Scientist: The starting design is an antibody Fv against copper-exporting P-type ATPase A from Enterobacterales.

The target sequence, possibly a single domain, is: MKKRILLLLALVLIAPRLWAENQKVTIDIKAMTCSLCVISINKALRSTDGVIKAKASLKTHQAEVIVPEGFDNQLLLTAISRTGYSGEIQGVVPAP

The starting Fv is: VH: QVQLVQSGAEVKKPGSSVKVSCKASGGSFSNSVISWVRQAPGQGLEYLGEVLVVNDFTNYNKKFKGRVTITADKSTSTAYMELSSLRSEDTAVYYCARTDLNDDLGNETSDYWGQGTMVTVSS VL: DVVMTQSPLSLPVTLGQPASISCRSSQSVEDEGGNNYLNWFQQRPGQSPRRLIYKGSNRDSGVPDRFSGSGSGTDFTLKISRVEAEDVGVYYCMQNAKHPTTFGQGTKLEIK

Co-folded model of the target and the binder:
């Protein structure tokens, strides 16, 4: 019982700090072969409220997006769909 | 040389719409971003939106609350900007600007501006 | 929106002397790869704007080498090494790192 209470108190003390931490979302973009279309993906992502940074790469066929913790990552897929491409979230990691 | 020629000046009543054309000659229109920027008398520059001609992707300044529609016609090398529900504060010179994003010769990106279209909104 | 603040707003200069215009952004305009999406435009009296500098420091084709851009992140400078009569006009900085694209208020350059 004491160990479980200490773990819960530690999670509470850490949680506010984790909520302020940005996240890097990596998104696979299907069939992105047009170099100029990379620009449209960047513009769509950067025009999404809450996005801090965004960069799409033709080399990797991916976009890397920096967002605040708690951001709704489905909004990124919606933004990409405006360009005629489709995205799939590959991973989310903390961004320092 | 690349030129952007805009349609002529317009006088409009509040509540109406205006559609300004921007015809590009020379260069590769399909590989361009066409942006629209306005300048009220004695004021600075304000971005309205843009179209990426290659895939017709548009991006709009939400300040205009959906009153702006930007299109491009590859067959005529012409871009259009329509502003609806006009107000007196929409009185401005409207510019189109073209940015070419690829240059196979290793040259820098190019930036071209139309001559401007005066739109006057008055009762 | 990213606010672009220029200084000074009015810049009287003697012919042949240097000029310097500052532009500060409320948010960084630098991407993860170190590219600064900061541009400088010149608007001569009665004319359309003309881009001088793109991505912080790259001169556009046909722009005289007396124009230079420097800076990164949030602080940028346009310098004119020797002002000529044809340089009279209003200078704008512009960012296109974050939507919407935004311009500074402009700096009016005049010959004393």
């Amino acid at each position: 019982m004491k160990k479980r209470i200490l773990l819960l108190l530690a999670l509470v003390l850490i949680a506010p700090r984790l909520w302020a931490e940005n996240q890097k979302v990596t998104i696979d973009i299907k069939a992105m072969t047009c170099s100029l279309c990379v620009i449209s993906i960047n513009k769509a992502l950067r025009s999404t409220d809450g996005v801090i940074k965004a960069k799409a790469s033709l080399k990797t066929h991916q976009a890397e997006v920096i967002v605040p913790e708690g951001f709704d990552n489905q909004l990124l897929l919606t933004a990409i769909s405006r360009t005629g491409y489709s995205g799939e979230i590959q991973g989310v990691v903390p961004a320092p | 040389q690349v030129q952007l020629v805009q349609s002529g000046a317009e006088v409009k009543k509040p509540g109406s719409s205006v559609k300004v054309s921007c015809k590009a000659s020379g260069g590769s229109f399909s590989n361009s971003v066409i942006s629209w920027v306005r300048q009220a008398p004695g004021q600075g520059l304000e971005y309205l939106g843009e179209v990426l001609v290659v895939n017709d992707f548009t991006n709009y300044n939400k300040k205009f609350k959906g009153r702006v529609t930007i299109t491009a016609d590859k067959s005529t090398s012409t871009a259009y900007m329509e502003l609806s529900s006009l107000r007196s504060e929409d009185t401005a010179v409207y510019y189109c600007a073209r940015t070419d994003l690829n240059d196979d010769l290793g040259n820098e990106t190019s930036d071209y501006w139309g001559q401007g279209t005066m739109v006057t909104v008055s009762s | 929106d990213v606010v672009m603040t220029q200084s000074p707003l009015s810049l009287p200069v003697t012919l042949g002397q240097p000029a310097s215009i500052s532009c500060r952004s409320s948010q960084s305009v630098e991407d993860e790869g170190g590219n600064n999406y900061l541009n400088w435009f010149q608007q001569r009296p009665g004319q359309s704007p003309r881009r001088l500098i793109y991505k912080g420091s790259n001169r556009d084709s046909g722009v005289p080498d007396r124009f230079s851009g420097s800076g990164s992140g949030t602080d940028f400078t346009l310098k004119i090494s020797r002002v000529e009569a044809e340089d009279v006009g209003v200078y704008y900085c512009m960012q296109n790192a974050k939507h919407p694209t935004t311009f500074g208020q402009g700096t009016k350059l005049e010959i004393k």

How does it sit on the target?

Colleague: The structures and binding outcomes here are all computed, and none is measured. HC and LC mark the binder's heavy and light chains, each numbered sequentially.

In CDR-H2, HC Phe57 lies against target Ser40, Lys43, Ala44, Arg82 and Thr83, all in helices. HC Glu50 forms a salt bridge with target Lys43, and HC Leu52 touches target Ile39, Ser40 and Lys43. HC Asn55, Thr58 and Asn59 hydrogen-bond to target Ser40, Arg82 and Ser47, respectively. HC Asn31, Val54 and Leu101 gather around target Leu36, while HC Lys62 pairs with target Asp49. LC Tyr37, Lys98 and His99 meet target Arg46, Ile52 and Ser47. This design is the incumbent until a variant beats it.

Scientist: For the HC F57D variant, which way does binding move?

Colleague: Sharply downward, in the prediction. The phenyl ring covers the patch around target Ala44 and Thr83, and with aspartate the Fv has no reliable placement. A short, charged side chain probably cannot fill that space and is costly to bury.

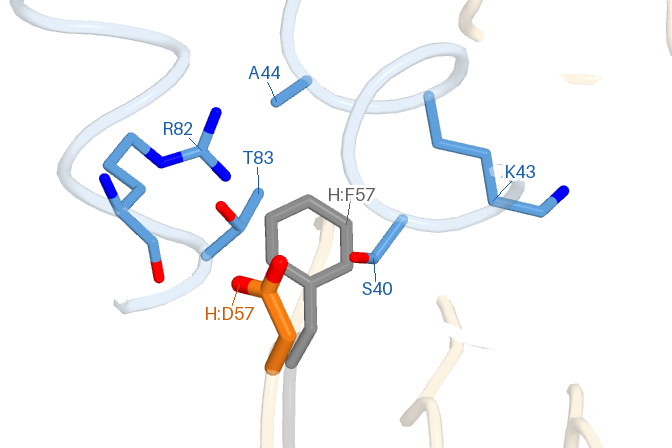
HC F57D is overlaid on the earlier pose, with the old side chain gray, the new one orange, and target Ser40, Lys43, Ala44, Arg82 and Thr83 blue. The close-ups each come from a single predicted structure, whose polar contacts are dashed; the text goes by what most predictions agree on, which may be fewer bonds.

Scientist: What is the expected outcome of HC N31F with LC N96R?

Colleague: Probably much diminished binding. In the incumbent, HC Asn31 touches target Leu36, and LC Asn96 has no lasting contact. The variant yields no dependable pose, so the contacts cannot say whether the added bulk, the added charge or both are responsible.

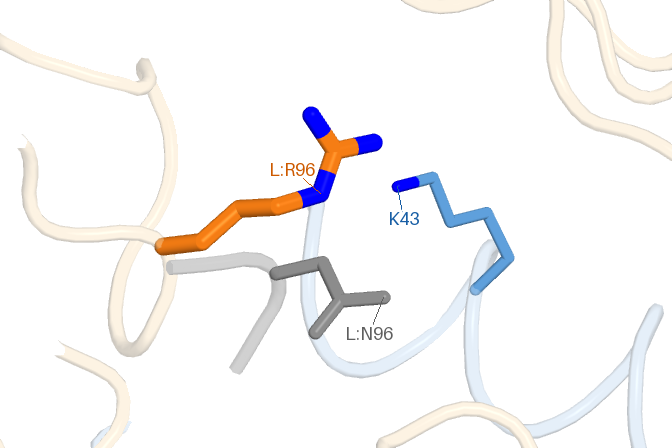
LC N96R is shown with target Lys43.

Scientist: By your best estimate, does HC E50Y strengthen, weaken or preserve binding?

Colleague: It weakens it greatly, by this estimate. Tyrosine cannot reproduce the glutamate's salt bridge to target Lys43, and no convincing complex emerges. I infer that this charge pair helps anchor the Fv.

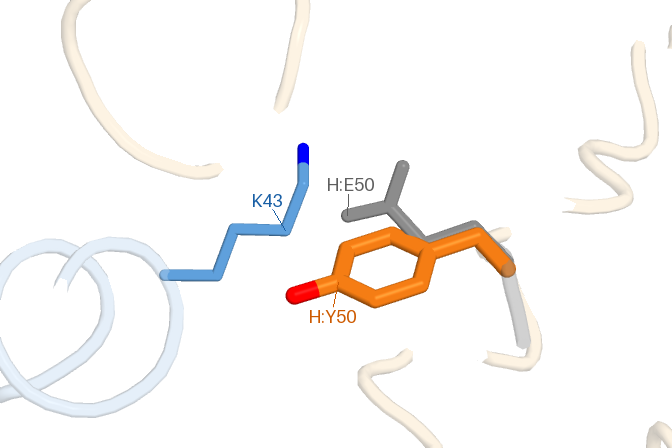
HC E50Y is overlaid on the earlier pose beside target Lys43.

Scientist: How does HC N55R look for binding?

Colleague: Very poor; predicted binding deteriorates steeply. The asparagine hydrogen-bonds to target Ser40, whereas arginine leaves the pose uncertain. A long, positive side chain may fit badly where a compact polar one reaches its partner.

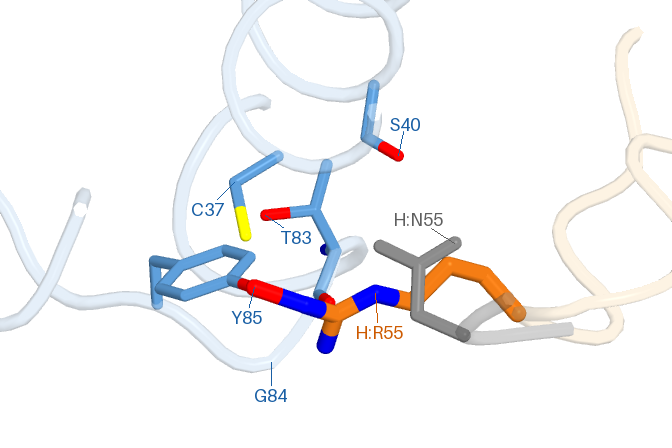
HC N55R is shown with target Cys37, Ser40, Thr83, Gly84 and Tyr85.

Scientist: For LC H99S, what is the direction of any change?

Colleague: No real change is predicted, so the incumbent stays. Serine rests against target Ser47 as histidine does, suggesting that this contact needs no ring. Elsewhere, HC Leu52 loses touch with target Lys43 at no apparent cost.

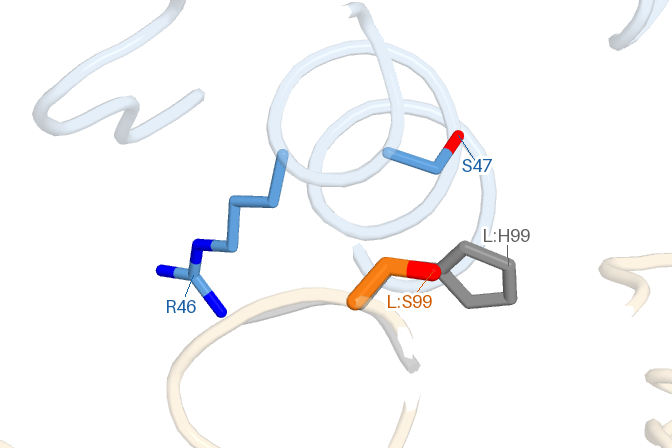
LC H99S is shown with target Arg46 and Ser47.

Scientist: What should we expect from HC N59Q?

Colleague: Probably unchanged binding, and the replacement is not kept. The longer amide retains the hydrogen bond to target Ser47 and reaches target Lys43, while HC Leu52 loses its contact with that lysine. The two shifts may cancel.

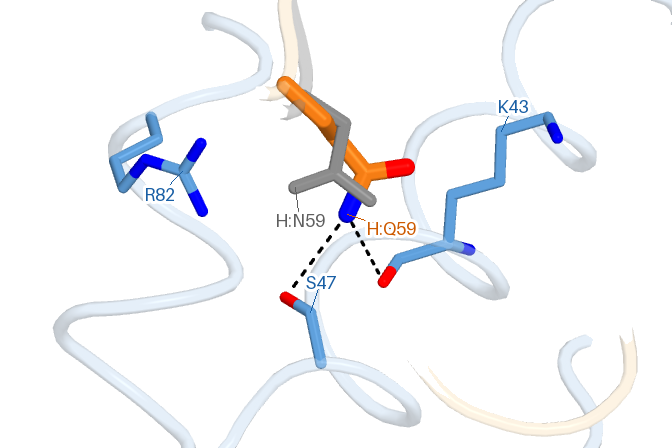
HC N59Q is shown with target Lys43, Ser47 and Arg82.

Scientist: Would HC N31V/F57M strengthen, weaken or preserve binding?

Colleague: Roughly preserve it, by this estimate, so the starting design remains the incumbent. HC Val31 still meets target Leu36, and HC Met57 covers the same patch as the phenylalanine. New contacts join HC Val33 to target Lys43, HC Asp104 to target Val38, and HC Asn55 to the backbone of target Thr83, while HC Leu52 leaves target Ile39. Flexible, nonpolar methionine seems a reasonable substitute for the ring, though the paired replacements could mask each other's effects.

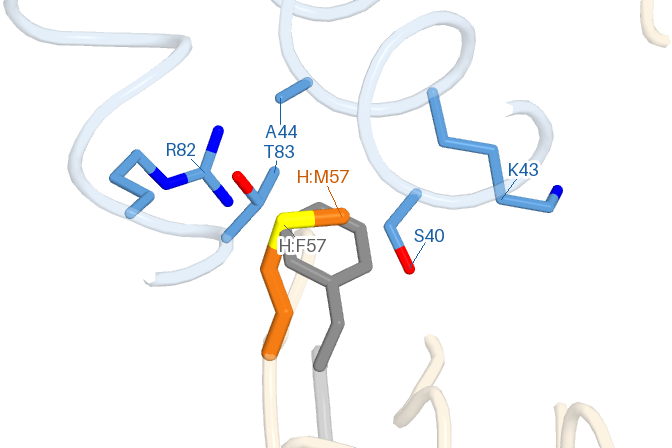
HC F57M is shown with target Ser40, Lys43, Ala44, Arg82 and Thr83.

Scientist: How does HC D103P look?

Colleague: Promising: predicted binding improves, and this variant becomes the incumbent. The aspartate in CDR-H3 has no consistent partner, while proline settles against target Ser35 and Leu36. Its nonpolar ring probably suits the leucine better than a charge does, and it may stiffen the loop. The gain comes despite HC Leu52 losing contact with target Ile39 and Lys43.

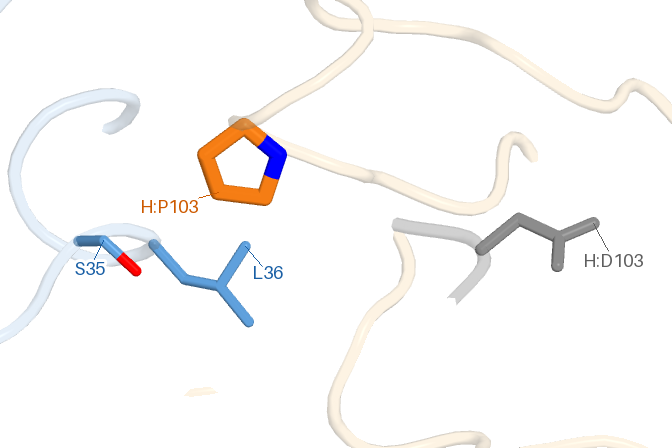
HC D103P is shown with target Ser35 and Leu36, with the old binder overlaid on the new pose.

Scientist: Which way does binding go with HC V54F/L105T?

Colleague: Upward, as modelled, and both replacements join HC Pro103 in the incumbent. HC Val54 only grazes target Leu36 and Cys37, whereas phenylalanine sits firmly against both. HC Thr105 brushes target Ser35, where the leucine has no regular contact. Hydrogen bonds also form from HC Asn59 to the backbone of target Lys43, and between the HC Asp104 backbone and target Ser35. Fuller coverage of a hydrophobic patch is a plausible reason, but neither replacement can be credited alone.

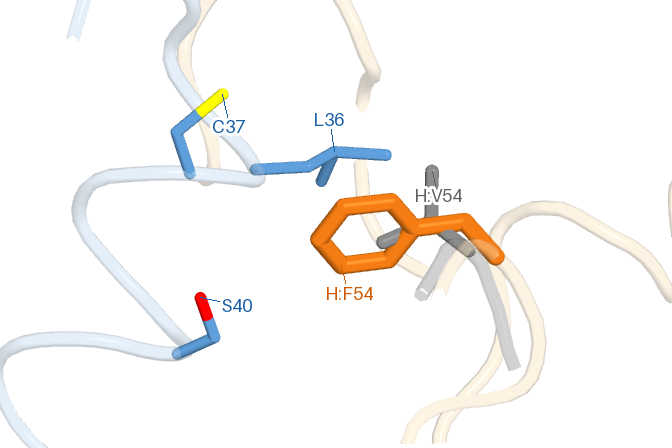
HC V54F is shown with target Leu36, Cys37 and Ser40.

Scientist: What is the likely outcome of HC F54R/T58K?

Colleague: Greatly diminished binding is expected. HC Arg54 keeps contact with target Leu36 but loses Cys37, and the bond from HC Asn59 to the target Lys43 backbone disappears. HC Lys58 still bonds to target Arg82 through its own backbone. I suspect the charge placed on the hydrophobic patch, although a lysine near target Arg82 could also be unfavorable.

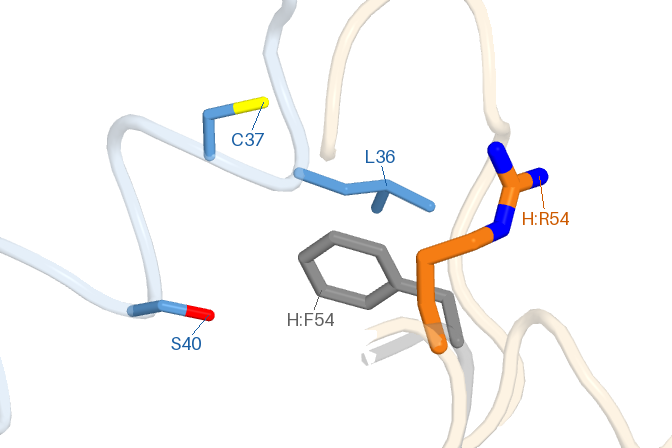
HC F54R is shown with target Leu36, Cys37 and Ser40.

Scientist: Do you estimate that LC K98W strengthens, weakens or preserves binding?

Colleague: It preserves predicted binding, leaving the incumbent in place. The lysine's hydrogen bond to the backbone of target Ile52 gives way to tryptophan packing against that residue, and HC Asn59 loses its bond to the target Lys43 backbone. It looks like an even trade of polar for nonpolar contact.

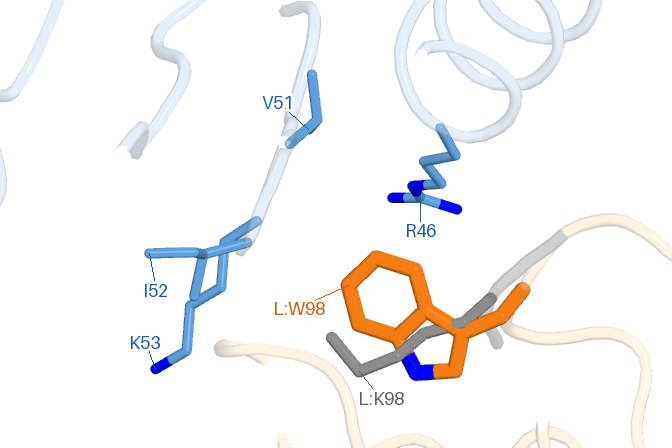
LC K98W is shown with target Arg46, Val51, Ile52 and Lys53.

Scientist: How does binding look with HC E50V/T105V?

Colleague: Poor, with a large computed loss. The incumbent has HC Glu50 paired with target Lys43 and HC Thr105 just reaching target Ser35, but the variant cannot be placed with confidence. Losing the salt bridge is the likelier cause, given HC E50Y, though the second replacement may contribute.

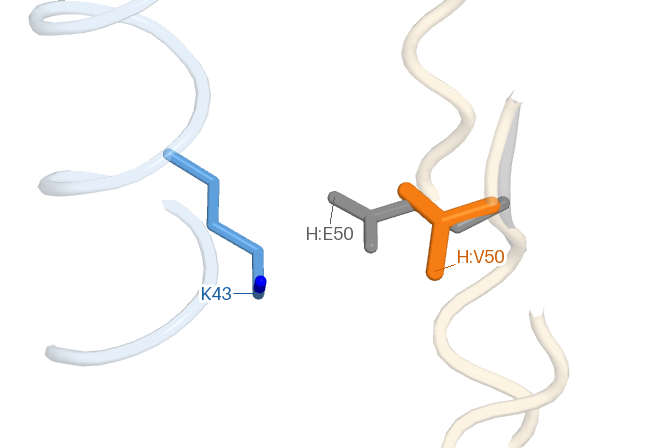
HC E50V is overlaid on the earlier pose beside target Lys43.

Scientist: In which direction, if any, does HC F57N shift binding?

Colleague: Downward: predicted binding deteriorates. Asparagine hydrogen-bonds to target Ser40 and the Arg82 backbone and still touches Thr83, but it gives up the ring's contacts with target Lys43 and Ala44. HC Asn59 now leans on target Lys43 instead of bonding to its backbone. The new polar bonds apparently cannot make up for broad nonpolar coverage.

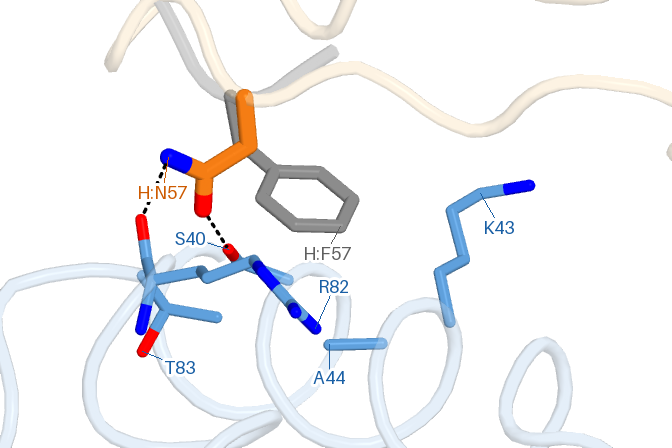
HC F57N is shown with target Ser40, Lys43, Ala44, Arg82 and Thr83.

Scientist: What do you expect of HC F54R/F57L?

Colleague: Much weaker binding is predicted. It removes one ring from target Leu36 and Cys37 and another from the patch around target Ala44, and no trustworthy pose remains. Both variants containing HC Arg54 fare badly, but each carries a second replacement, so the separate effects of arginine and leucine are unresolved.

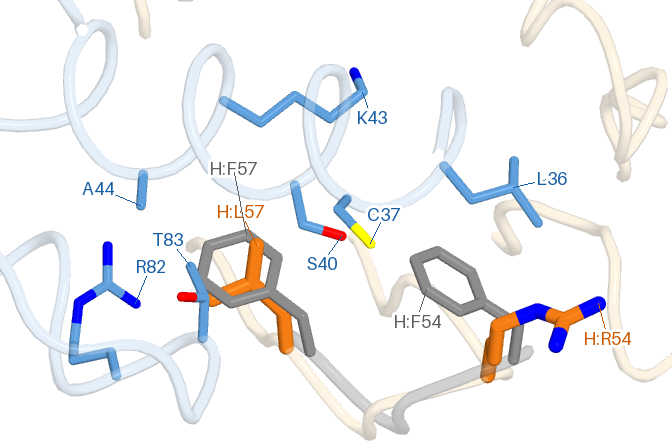
HC F54R/F57L is shown with target Leu36, Cys37, Ser40, Lys43, Ala44, Arg82 and Thr83.

Scientist: How does LC K98W/H99G look for binding?

Colleague: Promising: modelled binding improves, and the pair is carried forward. In place of the lysine's bond to target Ile52, LC Trp98 spreads across target Arg46, Val51, Ile52 and Lys53. LC Gly99 exchanges the histidine's contact with target Ser47 for a hydrogen bond between its backbone and that of target Arg46. HC Leu101 loses contact with target Ile39.

Since LC K98W alone is neutral, the glycine makes the difference in this pairing, perhaps by letting CDR-L3 draw closer and seat the tryptophan. Whether glycine would help alone is unknown.

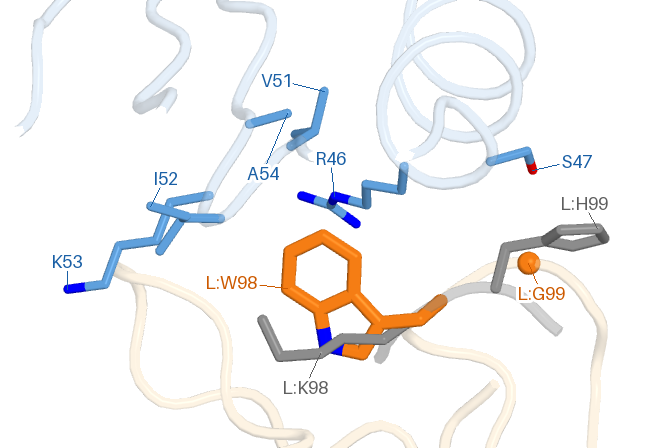
LC K98W/H99G is shown with target Arg46, Ser47, Val51, Ile52, Lys53 and Ala54.

Scientist: Which design is best overall?

Colleague: The one combining HC V54F/D103P/L105T with LC K98W/H99G. Its predicted binding is far better than the starting design's, and its interface is confidently modelled. HC Phe54 also reaches target Cys34 here. HC Pro103 and Thr105 are not among the steady contacts, so any continuing benefit from them may come through loop shape.

Its sequence is: VH: QVQLVQSGAEVKKPGSSVKVSCKASGGSFSNSVISWVRQAPGQGLEYLGEVLVFNDFTNYNKKFKGRVTITADKSTSTAYMELSSLRSEDTAVYYCARTDLNPDTGNETSDYWGQGTMVTVSS VL: DVVMTQSPLSLPVTLGQPASISCRSSQSVEDEGGNNYLNWFQQRPGQSPRRLIYKGSNRDSGVPDRFSGSGSGTDFTLKISRVEAEDVGVYYCMQNAWGPTTFGQGTKLEIK

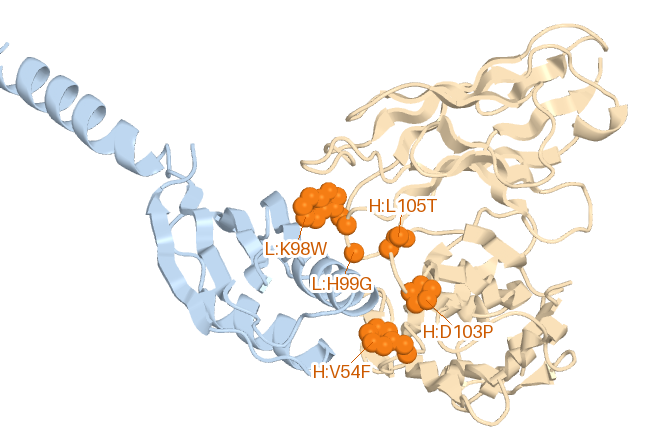
The whole final complex shows the target in pale blue and the binder in pale orange, with side chains that differ from the start as orange spheres.

Scientist: What does this target want from a binder?

Colleague: The predictions favor an acidic side chain at HC position 50 facing target Lys43, and a large nonpolar one at HC 57 over target Ala44 and its neighbors. Phenylalanine serves there, and methionine is tolerated alongside HC N31V. They favor a compact amide at HC 55 for target Ser40, and accept either amide at HC 59 for target Ser47.

Around target Leu36 and Cys37, the favored combination is proline at HC 103 with phenylalanine at HC 54 and threonine at HC 105. Around target Arg46 and Ile52, it is tryptophan at LC 98 paired with glycine at LC 99.

The predictions argue against removing the HC Glu50 charge, putting a short polar or charged side chain at HC 57, or placing arginine at HC 55. On the less certain evidence of paired replacements, they also disfavor arginine at HC 54 and the combination of HC Phe31 with LC Arg96.